# Side-chain edits in a minibinder against a TIGR02391 family protein

The starting design was a helical, 94-residue minibinder that lay with its first helix across a largely helical face of a TIGR02391 family protein from Actinomycetes. Its third helix added contacts alongside. All structures and binding changes described here were computed, not measured.

Target sequence: MRAELRRRGAHPKVLVYCTQETLAENAFHASLEAAKSVFDRLRLLTGQQLDGARLVDAVLMPGAAGAPRVAINTGVTATERDEQKGFASLIKGLSSMYRNPAAHDPRLNRPVGDEELLELLTTLSMVHRRLDAAQ

Starting design: SAAEERMQLMFEFMPLMVAFYMFLYNPRKNGDPELFDAAIAKAERRLRRAERLLDRLEDEDGGDDDDDDDVDDYREMLEMARAMLDAFKARRAN

This is the structural model for those sequences.
């Protein structure tokens, strides 16, 4: 898993959670900690102290001034505004994963397979790269 | 269990949104009609699976144990994904 993430060019903020030790202990929980890092980053970028969907709405959705606090594009075209909304919706989905009680149930160590975990980690990498370029 | 079904729902939803995001952002990748049609068909299958999972979650969650706010959020996300998919289909038909 770690070698495959490196071959795919995974973002450093994802790789820091996916060490040999953390993946050997529980790859699913390591992946959820990586998902939480997206929200930690949004809070640091904006100074907001919200979580979950409320954080996403506060920082990624357009406010009264018509621009989100964290913009992944210029928002000039309808396509760009739809992209911003899609990005926000994706991030809302991530909060549901780590707030899920199954994430903390030791009897459900691996509710999904390695392929699904790789897809999640690749998605998190893409999210972090868009945030690197965000305004 | 309801927790496992929420995880399965999210693992259907995230690839769906990445596909829309990649199409919306990169018109160069959506210029090949065969690849575009295949991506739309794959997105439709994922969306239908996610909608079925959500319907099951709504049926199981008729009690006071709630996560009903999460289920409402999931419904909103899937409705937006359905609207985006329909918009892509309409562009292709023209």
């Amino acid at each position: 898993m770690r070698a495959e993430l490196r071959r795919r060019g995974a973002h450093p903020k994802v790789l820091v959670y996916c060490t040999q030790e953390t993946l050997a202990e529980n790859a699913f929980h390591a992946s959820l900690e990586a998902a939480k890092s997206v929200f930690d980053r949004l809070r640091l970028l904006t100074g907001q102290q919200l979580d979950g969907a409320r954080l996403v709405d506060a920082v990624l959705m357009p406010g009264a001034a018509g621009a989100p606090r964290v913009a992944i594009n210029t928002g000039v075209t309808a396509t760009e505004r739809d992209e911003q909304k899609g990005f926000a919706s994706l991030i809302k989905g991530l909060s549901s994963m780590y707030r899920n009680p199954a994430a903390h149930d030791p009897r459900l160590n691996r509710p999904v397979g390695d392929e699904e975990l790789l897809e999640l980690l690749t998605t998190l990498s893409m999210v972090h790269r868009r945030l690197d370029a965000a305004q | 269990s309801a927790a496992e079904e929420r995880m399965q729902l999210m693992f259907e939803f995230m690839p769906l949104m990445v596909a829309f995001y990649m199409f919306l952002y990169n018109p160069r990748k959506n210029g090949d009609p065969e690849l575009f049609d295949a991506a739309i068909a794959k997105a439709e299958r994922r969306l239908r699976r996610a909608e079925r999972l959500l319907d099951r979650l709504e049926d199981e969650d008729g009690g006071d144990d709630d996560d009903d706010d999460d289920v409402d959020d999931y419904r909103e996300m899937l409705e937006m994904a359905r609207a985006m998919l329909d918009a892509f289909k309409a562009r292709r038909a023209n």

Binder Met10, Phe11, Met14 and Met17 covered a hydrophobic patch that included target Leu90, Leu94, Met97 and Leu120. On either side, binder Met7 met target Phe28 and binder Tyr21 met target Phe87 and Met126. Each variant was made from, and compared with, the best design so far, termed the reference. Edited positions always belong to the binder.

## L24H/Y74S

With L24H/Y74S, the binder was predicted to bind less avidly. Leu24, in the first helix, had no stable partner, whereas Tyr74, in the third, rested on target Ser96. Losing the ring may have cost that contact, but the variant's pose was uncertain and neither edit was tested alone.

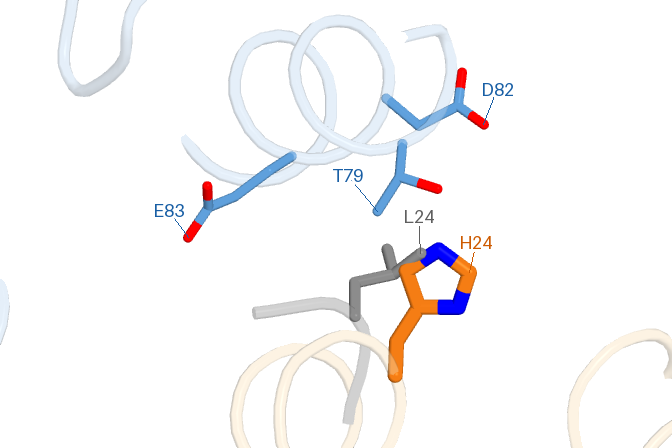
L24H near target Thr79, Asp82 and Glu83, with the old side chain gray, the new one orange and target residues blue. Here and below, any dashes link polar atoms that lie close in one sampled model; the text follows the consensus of the predictions, so the two can differ.

## Y74E/M80L

The prediction for Y74E/M80L was reduced binding. Glutamate replaced the ring against target Ser96 with a charge, while its third-helix neighbour Met80 had only grazed target Lys85, Gly86 and Ser89. No reliable pose emerged to separate the two effects.

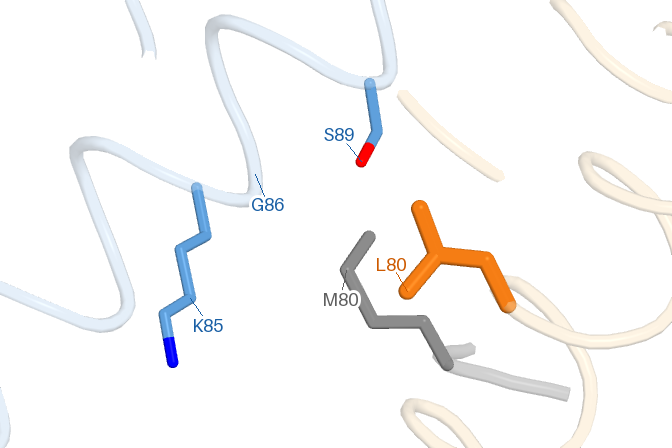
M80L beside target Lys85, Gly86 and Ser89.

## F13W/Y25F

Given F13W/Y25F, expected binding was essentially unaltered. In the first helix, Phe13 had lain against target Ser89 and Tyr25 against target Glu83. Both stayed aromatic, which may explain the tolerance, although the pose was unresolved. The edits were not kept.

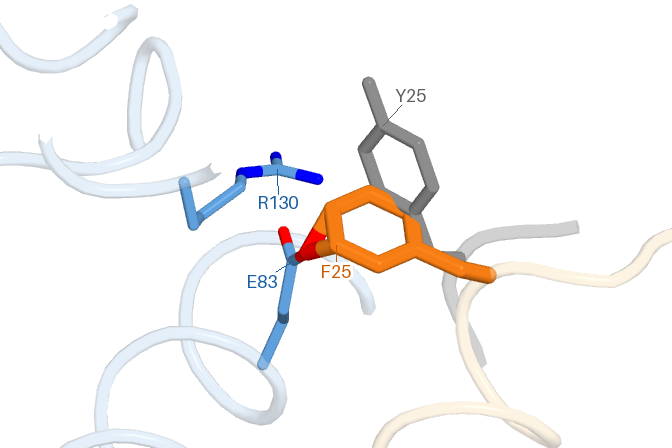
Y25F with target Glu83 and Arg130.

## Y25L

With Y25L, the binder was predicted to bind much as before. The new contacts were uncertain, but the result suggested that neither the ring nor the hydroxyl of Tyr25 was essential beside target Glu83. The reference stood.

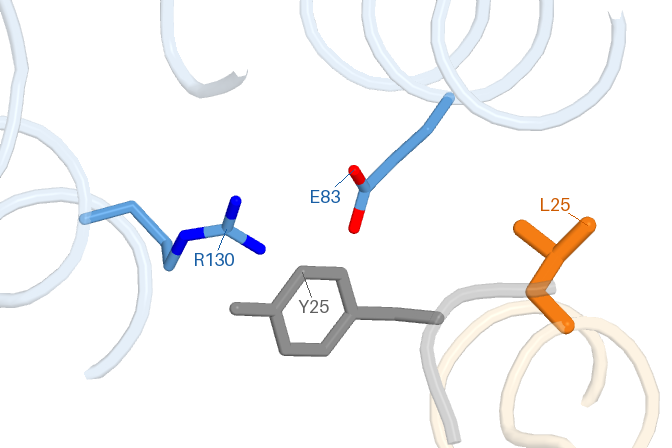
Y25L near target Glu83 and Arg130, with the variant laid onto the earlier design's pose.

## A3S/M7F

A3S/M7F reduced predicted binding. Near the binder's N-terminus, Ala3 had touched target Ala102 and made a backbone hydrogen bond to target Asn100, while Met7 lay against target Phe28 and Asn100. A rigid ring or an added hydroxyl may have fitted poorly there, but no dependable pose was available to tell.

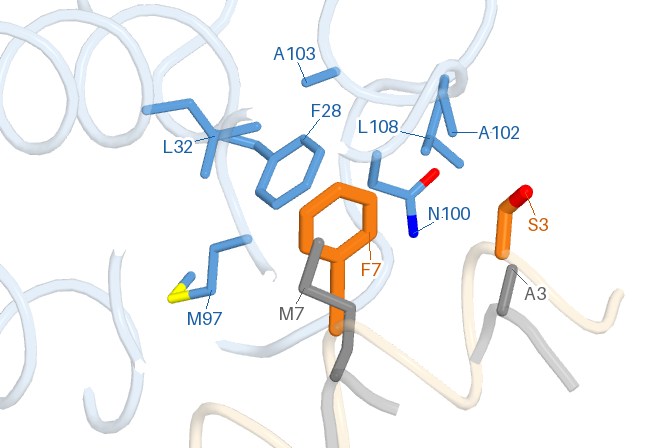
M7F and A3S near target Phe28, Asn100 and Ala102.

## M14L

Given M14L, the model expected about the same binding. In the middle of the first helix, Met14 had contacted target Leu90, Leu94 and Met97. Leucine kept Met97 and reached target Leu120 instead, apparently an even exchange of hydrophobic contacts. It was not adopted.

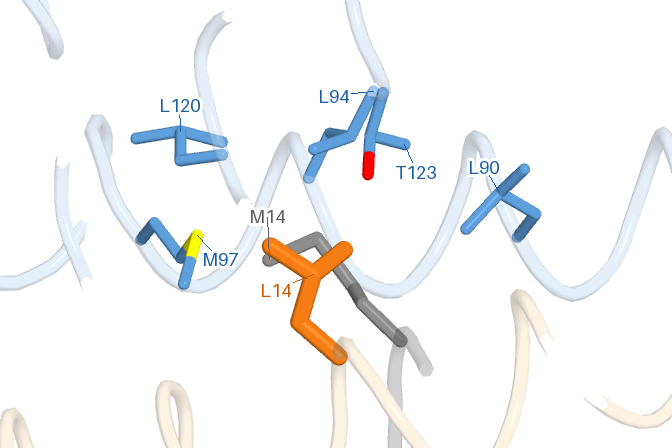
M14L among target Leu90, Leu94, Met97 and Leu120.

## L24V/R91Y

With L24V/R91Y, modelled binding was weaker. Leu24 had no lasting target contact, and Arg91, late in the third helix, only brushed target Thr79. These sparse contacts did not explain the loss, and the variant could not be placed reliably.

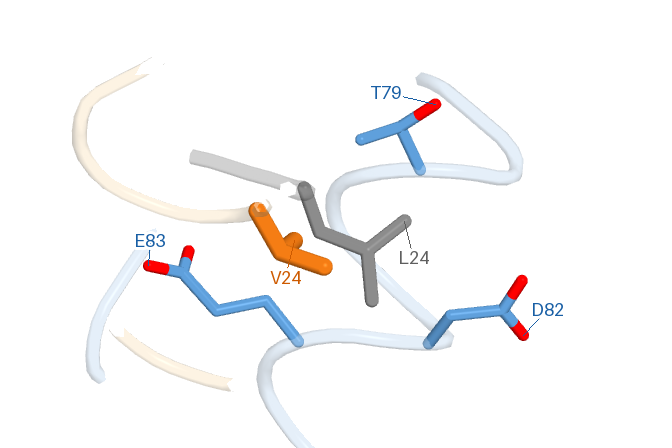
L24V near target Thr79, Asp82 and Glu83.

## M7I/P15F

The prediction for M7I/P15F was enhanced binding, and this variant became the reference. Ile7 kept target Phe28 and exchanged Asn100 for Ala103 and Pro111, nonpolar partners suited to its branched chain. Pro15 had scarcely reached target Glu119, whereas Phe15 lay against both Glu116 and Glu119. Removing a mid-helix proline may also have steadied the binder, though neither edit was isolated.

Elsewhere, binder Met17 shifted from target Gly86 to Ser89, binder Phe13 left Ser89, and binder Glu4 left target Leu108.

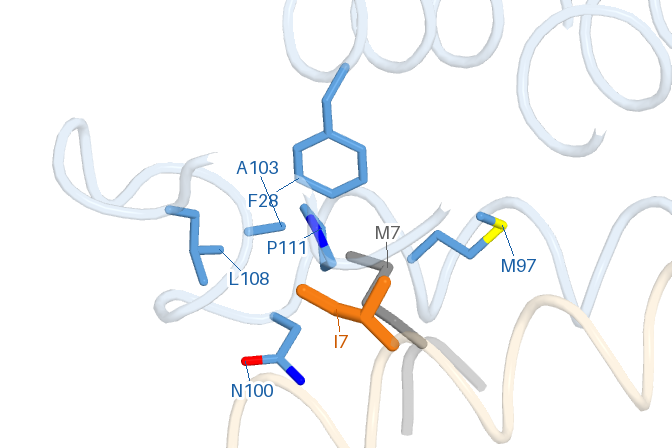
M7I with target Phe28, Asn100, Ala103 and Pro111.

## Q8I/F13D

Given Q8I/F13D, expected binding was greatly diminished. Gln8 had been at the fringe of target Pro111, and Phe13 now rested on target Gly93. Aspartate may have put a poorly solvated charge where an aromatic ring fitted, but the pose was uncertain and Q8I could have contributed.

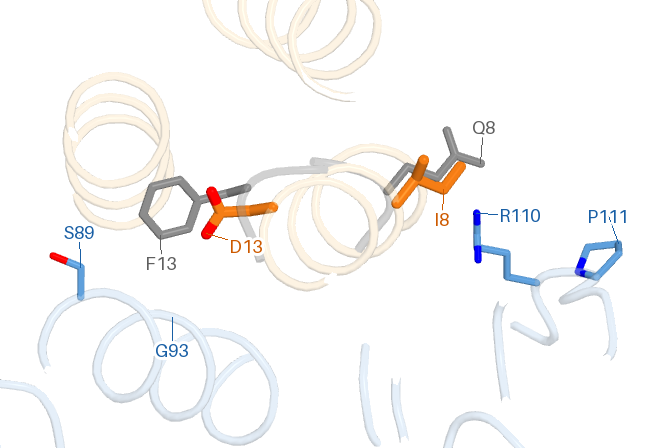
F13D and Q8I near target Ser89, Gly93, Arg110 and Pro111.

## M17L

With M17L, the binder was predicted to bind far less avidly. Met17 had lain against target Ser89 and Leu90, in the centre of the interface. Leucine is also hydrophobic, so the loss suggested a need for methionine's slender, flexible shape. No trustworthy pose was obtained to confirm this.

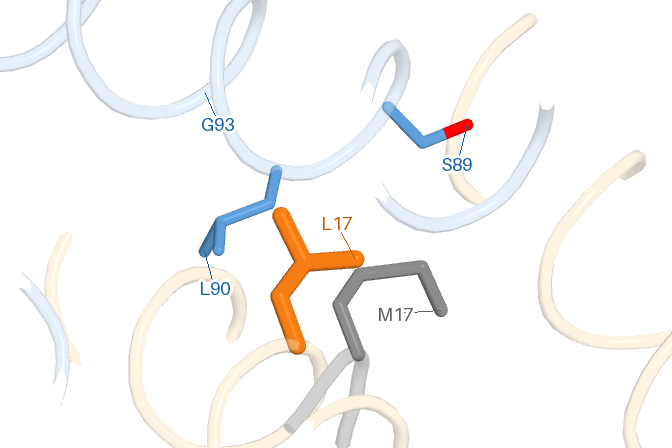
M17L beside target Ser89, Leu90 and Gly93.

## F11V/Y21H

F11V/Y21H reduced predicted binding. Phe11 had filled a site lined by target Phe28, Met97, Val112, Glu116, Leu117 and Leu120. Tyr21 had contacted target Ile72, Glu83, Phe87 and Met126 and hydrogen-bonded to Arg130. Valine may have been too short, or histidine too polar, for these largely hydrophobic sites; the pose remained unclear.

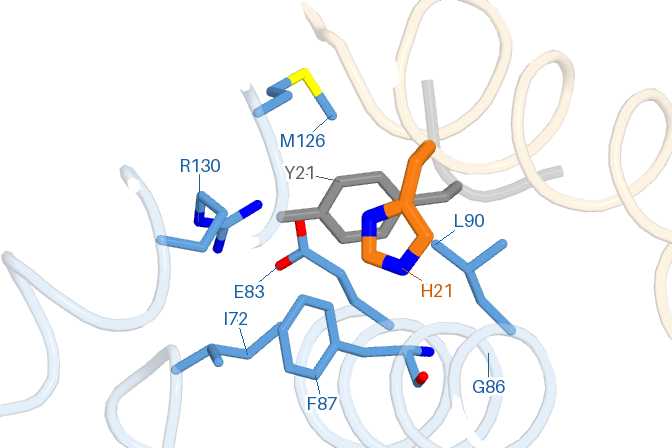
Y21H among target Ile72, Glu83, Phe87, Met126 and Arg130.

## L24Y/Y74T

Given L24Y/Y74T, the model expected diminished binding. In this reference, Leu24 touched target Asp82, and Tyr74 both packed against and hydrogen-bonded to target Ser96. Threonine offered a hydroxyl but probably lacked the reach. The pose was uncertain, and as with the earlier Tyr74 replacements, a second edit confounded the result.

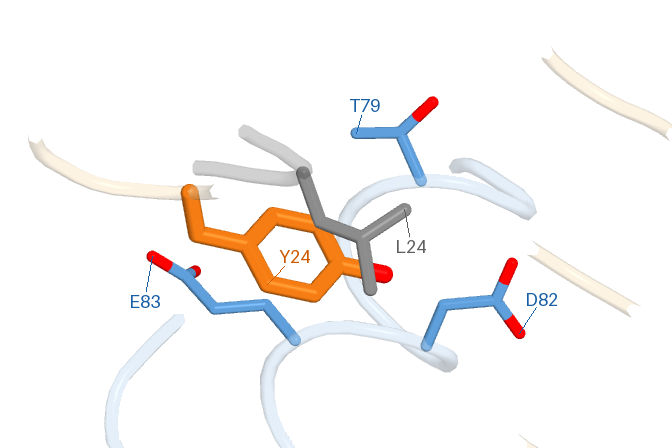
L24Y near target Thr79, Asp82 and Glu83.

## M14T/V18K

With M14T/V18K, the binder was predicted to bind more avidly, and both edits were carried forward. Thr14 only skimmed target Leu90, Leu94 and Leu120, which Met14 had packed against. One helical turn away, Lys18 preserved valine's contact with target Thr123 and added a salt bridge to Glu119. That charge pairing was a plausible source of the gain, although V18K was not tested alone.

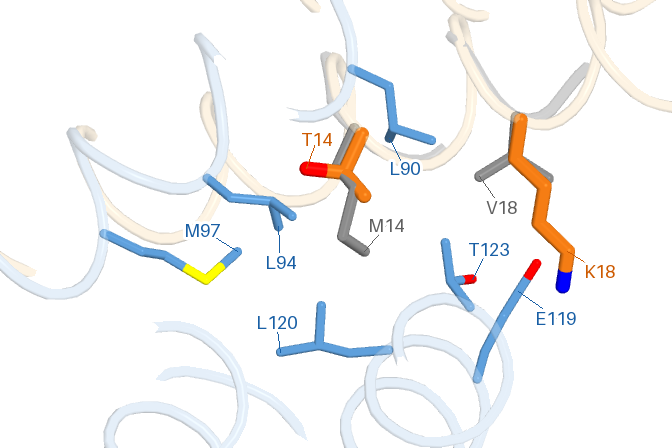
M14T and V18K with target Leu90, Leu94, Glu119, Leu120 and Thr123.

## F11L/Y21L

The prediction for F11L/Y21L was enhanced binding, making it the new reference. Leu11 retained only target Val112 and Leu120. Leu21 retained target Phe87 and Met126 but gave up Glu83 and the hydrogen bond to Arg130. Binder Thr14, Met17 and Tyr25 gained target Thr123, Gly86 and Thr79, respectively, while Met17 left Ser89. A hydrogen bond from binder Gln8 to the target Pro111 backbone and a salt bridge from binder Arg91 to target Asp82 also disappeared.

These losses made the gain hard to explain from contacts alone. The leucines may have let the helix settle differently while offering more nonpolar bulk than valine and histidine had.

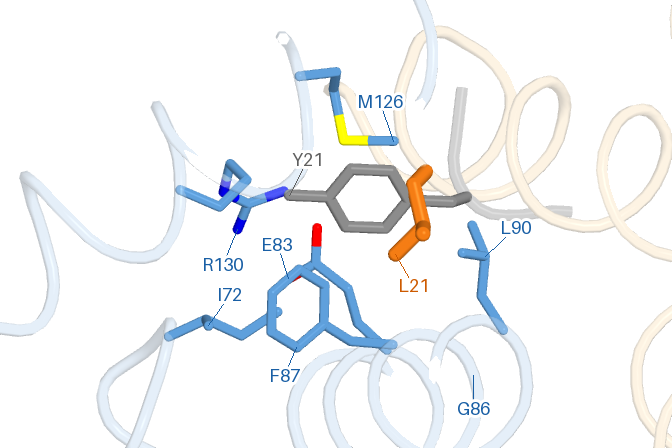
Y21L among target Glu83, Gly86, Phe87, Met126 and Arg130.

## L24K

Given L24K, expected binding was sharply diminished. Leu24 had no persistent partner in this reference, whereas Lys24 formed a salt bridge with target Glu83. However, binder Lys18 lost its bridge to target Glu119, which paired with binder Arg46 instead, and binder Met22 and Tyr25 lost target Met126 and Thr79. The new charge pair may have come at the expense of the wider fit.

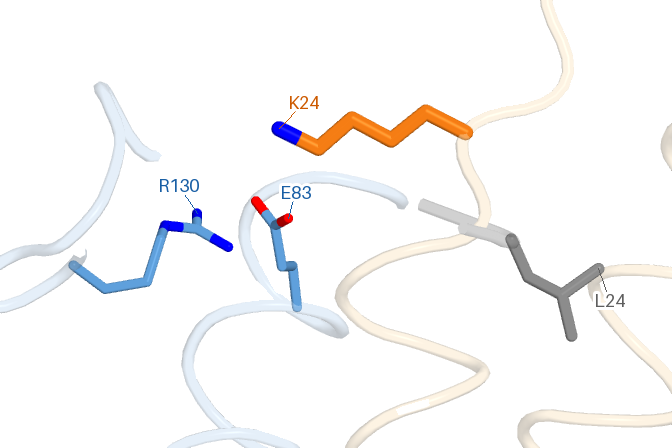
L24K with target Glu83 and Arg130, with the old binder laid onto the new pose.

## F20Y

With F20Y, the binder was predicted to bind more avidly, and the edit was kept. Neither ring at this first-helix position made stable contact with the target, although neighbouring binder Leu21 gained target Gly86. Any benefit of the hydroxyl was presumably indirect; the contacts did not establish a cause.

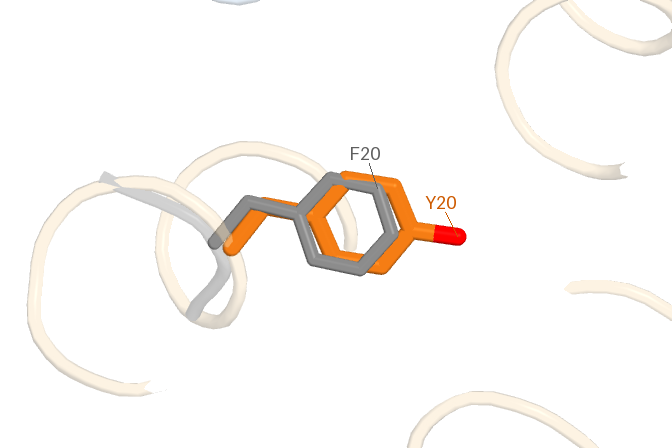
F20Y, with no target residue close enough to be drawn.

## Final design

The best design combined M7I/F11L/M14T/P15F/V18K/F20Y/Y21L. Its predicted binding was far better than that of the starting design, and its interface was modelled with confidence.

Final sequence: SAAEERIQLMLEFTFLMKAYLMFLYNPRKNGDPELFDAAIAKAERRLRRAERLLDRLEDEDGGDDDDDDDVDDYREMLEMARAMLDAFKARRAN

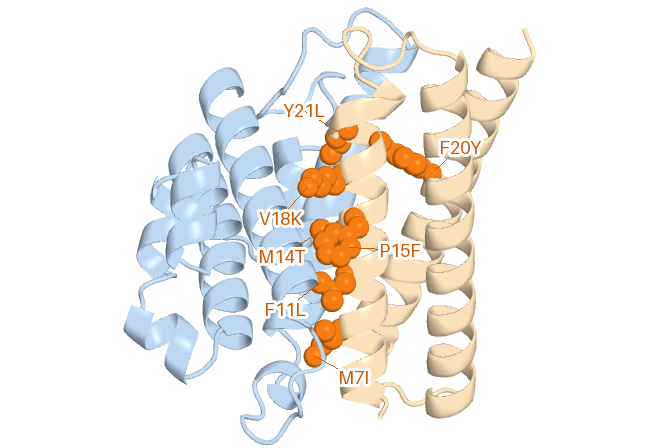
The final complex, with the target pale blue, the binder pale orange and side chains that differ from the start as orange spheres.

## What the target favors

The predictions favored a first helix with a mostly aliphatic face: Ile7 against target Phe28, Met97 and Pro111, Met10 and Leu11 around target Leu120, Met17 on target Gly86 and Leu90, and Leu21 on target Phe87 and Met126. Along the acidic edge, they favored aromatic Phe15 against target Glu116 and Glu119, with cationic Lys18 pairing with Glu119. Position 14 accepted methionine, leucine or threonine, position 25 tolerated leucine, and tyrosine was preferred to phenylalanine at position 20. From the third helix, Tyr74 and Met77 covered target Gly93, and every variant lacking that tyrosine fared worse.

The clearest changes to avoid were leucine at position 17 and lysine at position 24. Paired edits also argued, less directly, against aspartate at 13, phenylalanine at 7, valine at 11 and histidine at 21. Overall, the predictions favored well-fitted nonpolar side chains at the centre, with a new salt bridge appearing useful only where the surrounding fit was preserved.